The target was a putative prophage protein from Bartonella.

Target sequence: MGHKVLKILDEKATKEELSTMFQLLSGALKHQSTADAKATAAAYLLSLDGISHWALKTATRDIMRGKAEGLSRTFMPSAPELYAYCDKLERDIRGCVEYVFKALEKPEAVS

Starting minibinder: SVEDYSPEEKRRIKFELFKQLFRDIIGLLRGEPPGEITEEEEREIERFIEERISQAEDVSIEDLEEKLEIVRRRLS

Backbone model:
């Protein structure tokens, strides 16, 4: 049971998913910069590498609905801002999952 | 209030809180709106907790409620 839940958080976003997210957000929000589109997309792929599929999907939905606290409702978040938002989502939920598992899997008999 | 419950009542409350936590965490991680867990999954969760709940005697109900609030904040 518990390992199945943690597996969901360990499933990383694919390059395709990151590209899809970039396309969706870029079409829905204004950009603060006119930087080259290839370079901008590369920055997002680099910055978000290792983020879970769940965190990416959740953040994208929050942003598209204007419900992402701390992020602009008008401008596309920068790659670092998006990473920080995704990272916080993962840390909060992982902390809850790990607490629940630890509470049910008591300390080792050795101690 | 929680202080007035017998040890058996506290265990039942914890059992339900753990079950709600697992249900809500799984629903949240699937993303959308919180998916209904299948009956098979619900039974699997209940067995997992039942086998281990005696090990959670020191876990406070307040701490479990706090974690549930964190999860539910994401659901709304």
């Amino acid at each position: 049971m518990g390992h199945k839940v943690l597996k969901i958080l360990d499933e990383k976003a694919t390059k395709e998913e990151l590209s899809t997210m970039f396309q969706l957000l870029s079409g829905a929000l204004k950009h603060q910069s006119t930087a080259d589109a290839k370079a901008t997309a590369a920055a997002y792929l680099l910055s978000l590498d290792g983020i879970s599929h769940w965190a990416l999907k959740t953040a994208t939905r929050d942003i598209m609905r204007g419900k992402a606290e701390g992020l602009s409702r008008t401008f596309m978040p920068s790659a670092p801002e998006l990473y920080a938002y995704c990272d916080k989502l993962e840390r909060d939920i992982r902390g809850c999952v790990e607490y629940v598992f630890k509470a049910l899997e008591k300390p080792e008999a050795v101690s | 209030s929680v202080e007035d419950y017998s040890p058996e009542e506290k265990r039942r409350i914890k059992f339900e809180l753990f079950k709600q936590l697992f249900r809500d965490i799984i629903g949240l991680l699937r993303g959308e709106p919180p998916g209904e867990i299948t009956e098979e999954e619900e039974r699997e969760i209940e067995r997992f907790i039942e086998e281990r709940i005696s090990q959670a005697e020191d876990v406070s109900i307040e701490d479990l409620e706090e974690k549930l609030e964190i999860v539910r904040r994401r659901l709304s």

All structures here were computed rather than measured, so every effect on binding is a prediction.

## Variant 1: position 45

For I45→L, the predicted binding verdict was neutral. The binder's isoleucine, on helix 2, only grazed target M1, whereas leucine rested against it. That closer fit brought no evident benefit, and the starting design remained the parent.

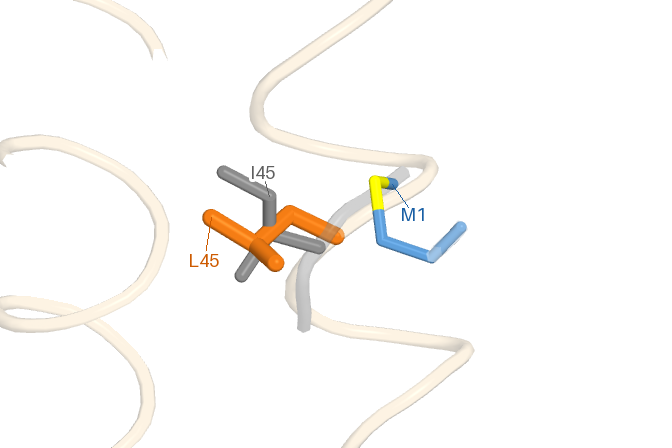
I45→L beside target M1, with the old side chain gray, the new one orange and target residues blue. The close-ups each come from a single predicted structure, whose polar contacts are dashed; a bond that most other predictions lack is treated as absent in the text.

## Variant 2: position 55

Computed against the parent, Q55→F came out positive for binding. On helix 2, glutamine had touched target K106 and hydrogen-bonded to its backbone. Phenylalanine gave up that bond but lay along target L104, E105, K106 and P107. Broader burial apparently outweighed the polar contact, and this became the parent.

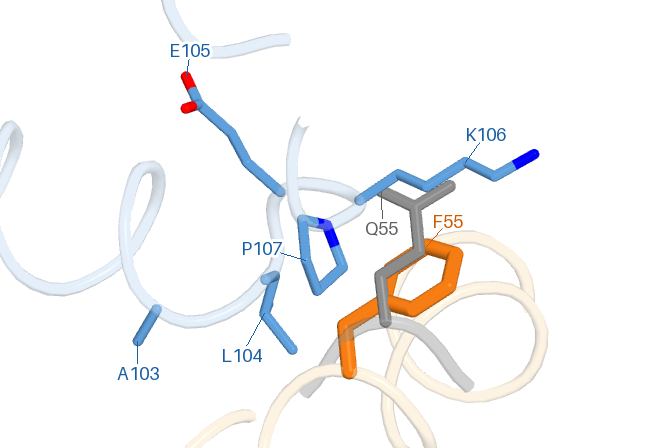
Q55→F with target residues A103 through P107.

## Variant 3: positions 45 and 48

Together, I45→V and F48→L were a probable wash for binding. Valine settled against target M1, while the neighboring leucine drew back from M1, F101 and L104, which phenylalanine had covered. Either the changes offset each other or neither mattered much. The parent stayed.

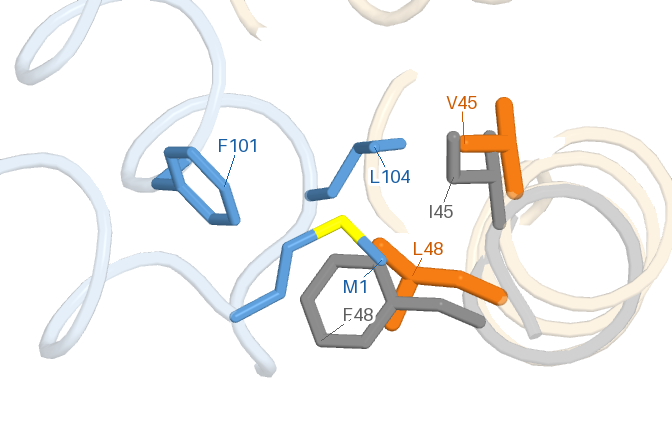
I45→V and F48→L with target M1, F101 and L104.

## Variant 4: positions 21 and 74

With L21→Y and R74→M, recognition of the target was predicted to deteriorate. On helix 1, tyrosine kept leucine's contact with target V100 and hydrogen-bonded to the C96 backbone. On helix 3, methionine met target D92 and I93 instead of L89, losing arginine's salt bridge to D62 and hydrogen bond to Y85. Binder L29 also left target L9. Either mutation could have been responsible, and both were dropped.

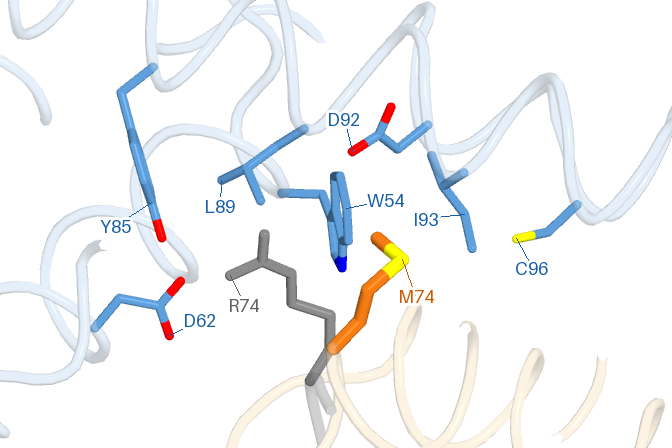
R74→M among target W54, D62, Y85, L89, D92, I93 and C96.

## Variant 5: positions 26 and 70

After I26→F and I70→L, the complex was expected to form about as readily. Phenylalanine pressed against target M1 and V5, which isoleucine had only brushed. Meanwhile, position 70 switched from target C96 to D92, and binder V71 also lost C96. Gains and losses may have balanced, and the parent was retained.

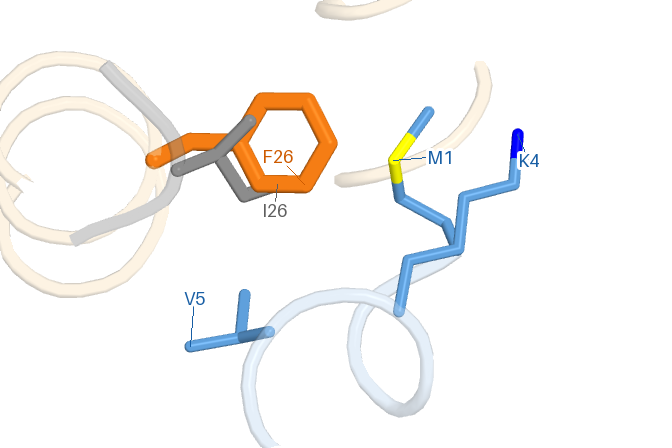
I26→F with target M1, K4 and V5.

## Variant 6: position 41

The E41→D variant was modelled as roughly equivalent to the parent in binding. Neither acidic side chain on helix 2 made steady contact with the target, so shortening it probably mattered little. It was not kept.

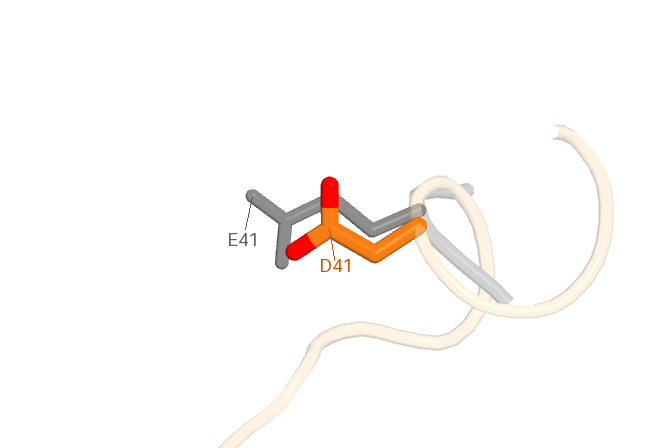
E41→D, with no target residue near enough to draw.

## Variant 7: positions 29 and 63

For L29→F with D63→N, the computed verdict was neutral. Phenylalanine occupied leucine's hydrophobic patch of target V5, I8, L9 and W54 and also reached I93. Asparagine hydrogen-bonded to target Y99, which aspartate had scarcely met. However, binder L28 lost its backbone hydrogen bond to W54, perhaps cancelling those gains. The parent stood.

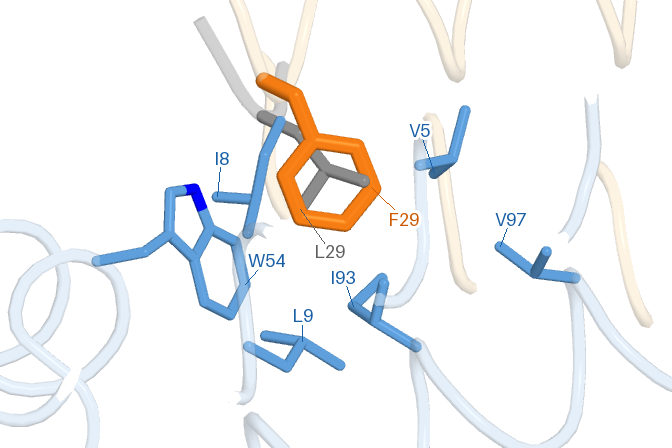
L29→F with target V5, I8, L9, W54, I93 and V97.

## Variant 8: positions 28 and 52

Against the parent, L28→N with R52→F was computed to be negative for binding. Asparagine preserved the backbone hydrogen bond to target W54 but lost leucine's nonpolar contacts with W54 and I93. Phenylalanine simply touched target L104, as arginine had. The lost leucine seemed the likelier cause, though it was not tested alone. Neither mutation was kept.

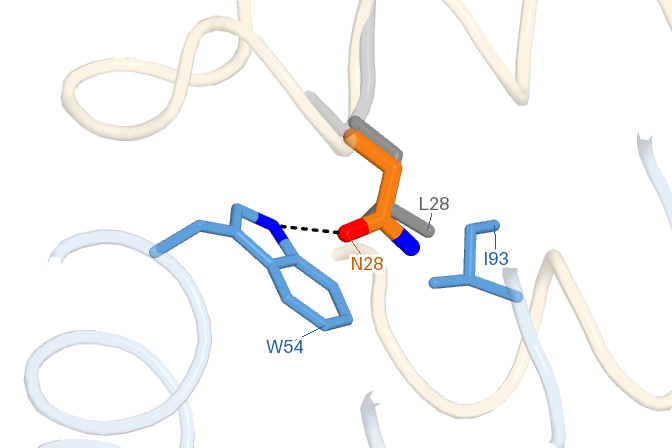
L28→N with target W54 and I93.

## Variant 9: positions 21 and 26

L21→Y with I26→W was a probable impairment to binding. Tyrosine still met target V100 and added hydrogen bonds to the C96 and V97 backbone. Tryptophan leaned on target K4 and V5, where isoleucine had skimmed M1 and V5. Both variants containing Y21 had now fared worse, suggesting that its hydrogen bonds did not repay its bulk and polarity. The parent stayed.

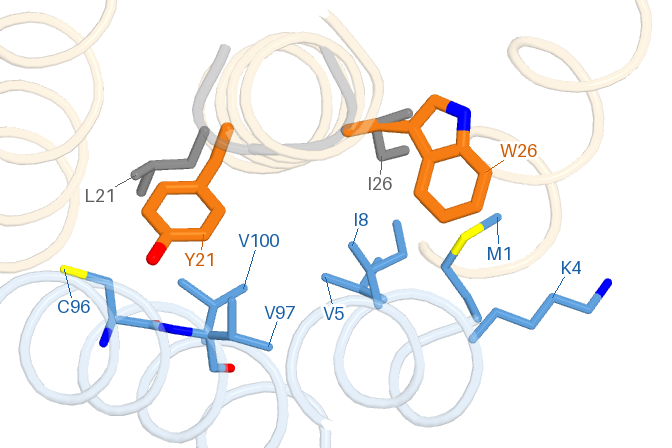
L21→Y and I26→W with target M1, K4, V5, I8, C96, V97 and V100.

## Variant 10: positions 26 and 44

With I26→R and E44→I, recognition was predicted to deteriorate sharply. Both old residues had reached target M1, isoleucine only faintly, and neither replacement held a steady contact. The binder shifted, pulling its F48 off target F101 and its R52 and F55 off L104. A charge near a hydrophobic patch may have caused this, but the mutations were not separated. Both were discarded.

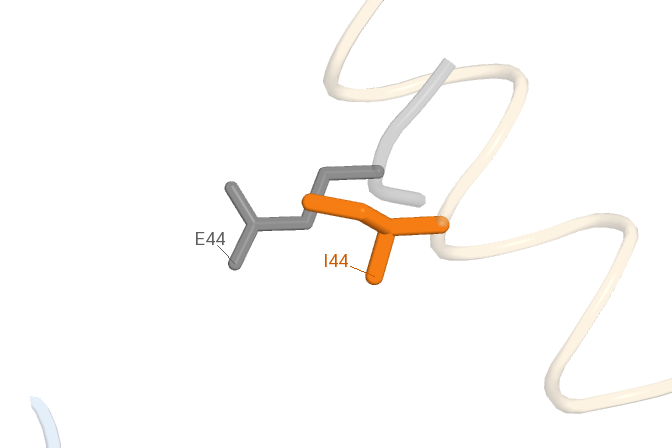
E44→I, with the old binder laid onto the new pose and no target residue near enough to draw.

## Variant 11: position 22

After F22→M, the complex was expected to form about as readily as before. On helix 1, methionine kept phenylalanine's contacts with target M1, V100 and F101 but let go of L104. A flexible hydrophobic chain seemed an adequate substitute for the ring, and the parent was unchanged.

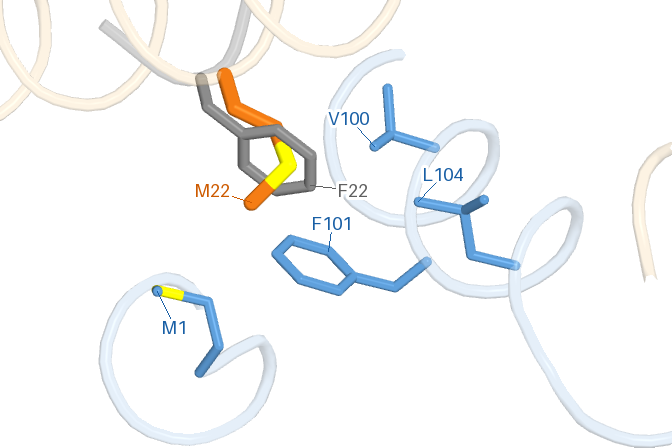
F22→M with target M1, V100, F101 and L104.

## Variant 12: positions 32 and 59

The variant combining E32→K and V59→N, both in loops, was predicted to bind much like the parent. Lysine lost glutamate's faint contact with target R61. Asparagine kept valine's contact with target A103 and hydrogen-bonded to Y99. Again, a bond to Y99 came with no net gain, and the parent remained.

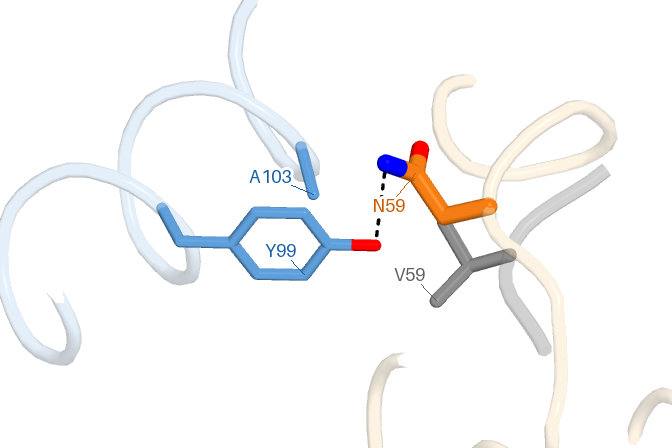
V59→N with target Y99 and A103.

## Variant 13: positions 22 and 48

For F22→M with F48→L, the predicted verdict was favorable. Both phenylalanines had touched target M1, F101 and L104. Now methionine held V100 and F101, leucine held F101, and binder I26 settled against M1.

F22→M alone had been neutral, as had F48→L alongside I45→V. Perhaps the smaller side chains fitted better together around F101, though the contacts alone did not explain the gain. This became the parent.

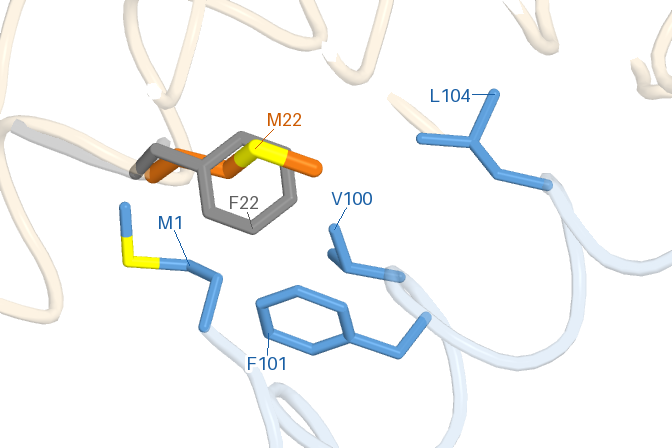
F22→M with target M1, V100, F101 and L104.

## Variant 14: positions 55 and 59

Computed against this parent, F55→Y with V59→M was negative for binding. Tyrosine retained target E105, K106 and P107 but lost L104. Methionine added target Y99 to valine's A103 contact, while binder L29 traded target I93 for V5. The hydroxyl may have displaced the ring, although methionine could have shared the blame. Both were dropped.

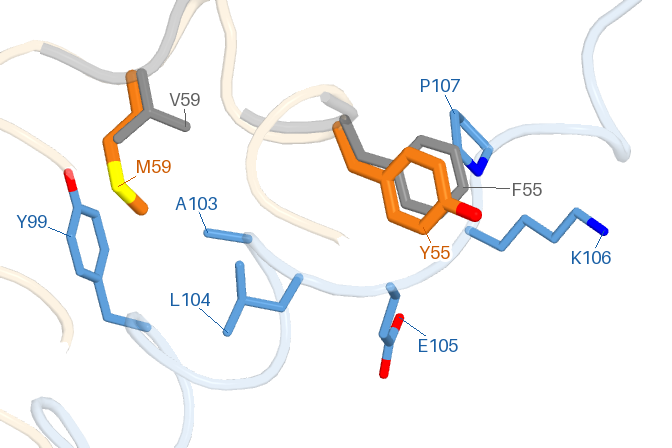
F55→Y and V59→M with target Y99 and A103 through P107.

## Variant 15: positions 21 and 55

L21→K with F55→M was a probable impairment to binding, and a large one. Lysine hardly reached target V100, leucine's former partner. Methionine only skimmed target A103 and L104, abandoning the ring's hold on E105 through P107. Binder L28 also lost its nonpolar contacts with target W54 and I93. Several hydrophobic anchors seemed to loosen at once, and the parent was kept.

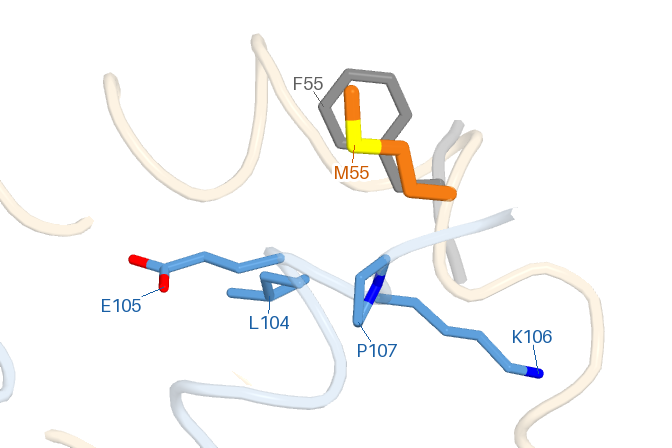
F55→M with target L104, E105, K106 and P107.

## Variant 16: positions 41 and 74

With E41→D and R74→K, recognition was predicted to improve. Aspartate, like glutamate, only brushed target M1. Lysine kept arginine's contact with target L89 but moved the salt bridge from D62 to D92. Binder R30 and P34 also gained target I8 and R61, respectively. Since E41→D had been neutral in an earlier parent, lysine was the likelier contributor. Both mutations were kept.

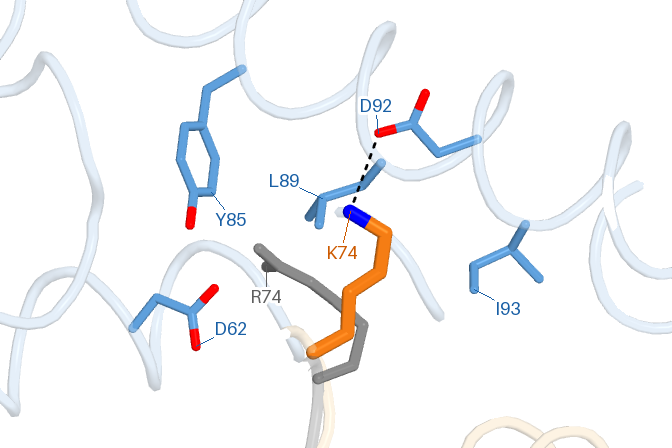
R74→K with target D62, Y85, L89, D92 and I93.

## The design and its target

The best design carried F22→M, E41→D, F48→L, Q55→F and R74→K. It was predicted to bind far better than the starting design, with a confidently modelled interface.

Final sequence: SVEDYSPEEKRRIKFELFKQLMRDIIGLLRGEPPGEITEEDEREIERLIEERISFAEDVSIEDLEEKLEIVRRKLS

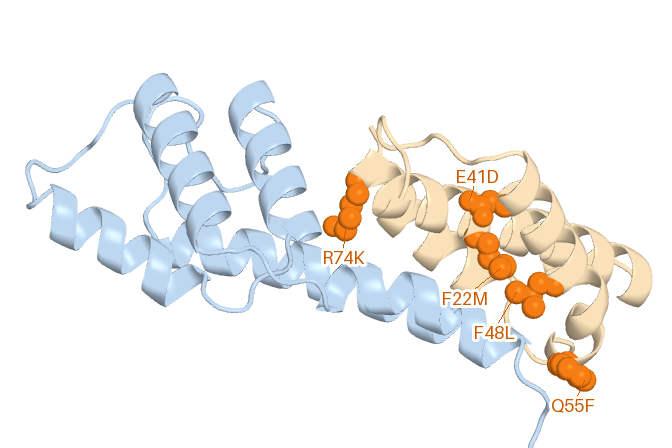
The final complex, with the target pale blue, the binder pale orange and side chains that differ from the start as orange spheres.

The predictions favored a largely hydrophobic binder face. On helix 1, F18, L21, I25, L28 and L29 covered target I8, W54, I93 and the helix from C96 to L104, with helix 3 also meeting C96. The clearest preference was phenylalanine at binder position 55, along target L104 through P107. Medium-sized nonpolar residues at both 22 and 48 suited target F101, and a positive charge at 74, apparently best as lysine, suited target D92.

The predictions argued against tyrosine or lysine at 21, asparagine at 28, tryptophan or arginine at 26, and tyrosine or methionine at 55, though each was tried only alongside another mutation. Added hydrogen bonds to target Y99 or the C96 backbone never accompanied a predicted gain, so the models favored preserving the nonpolar fit over adding polar contacts.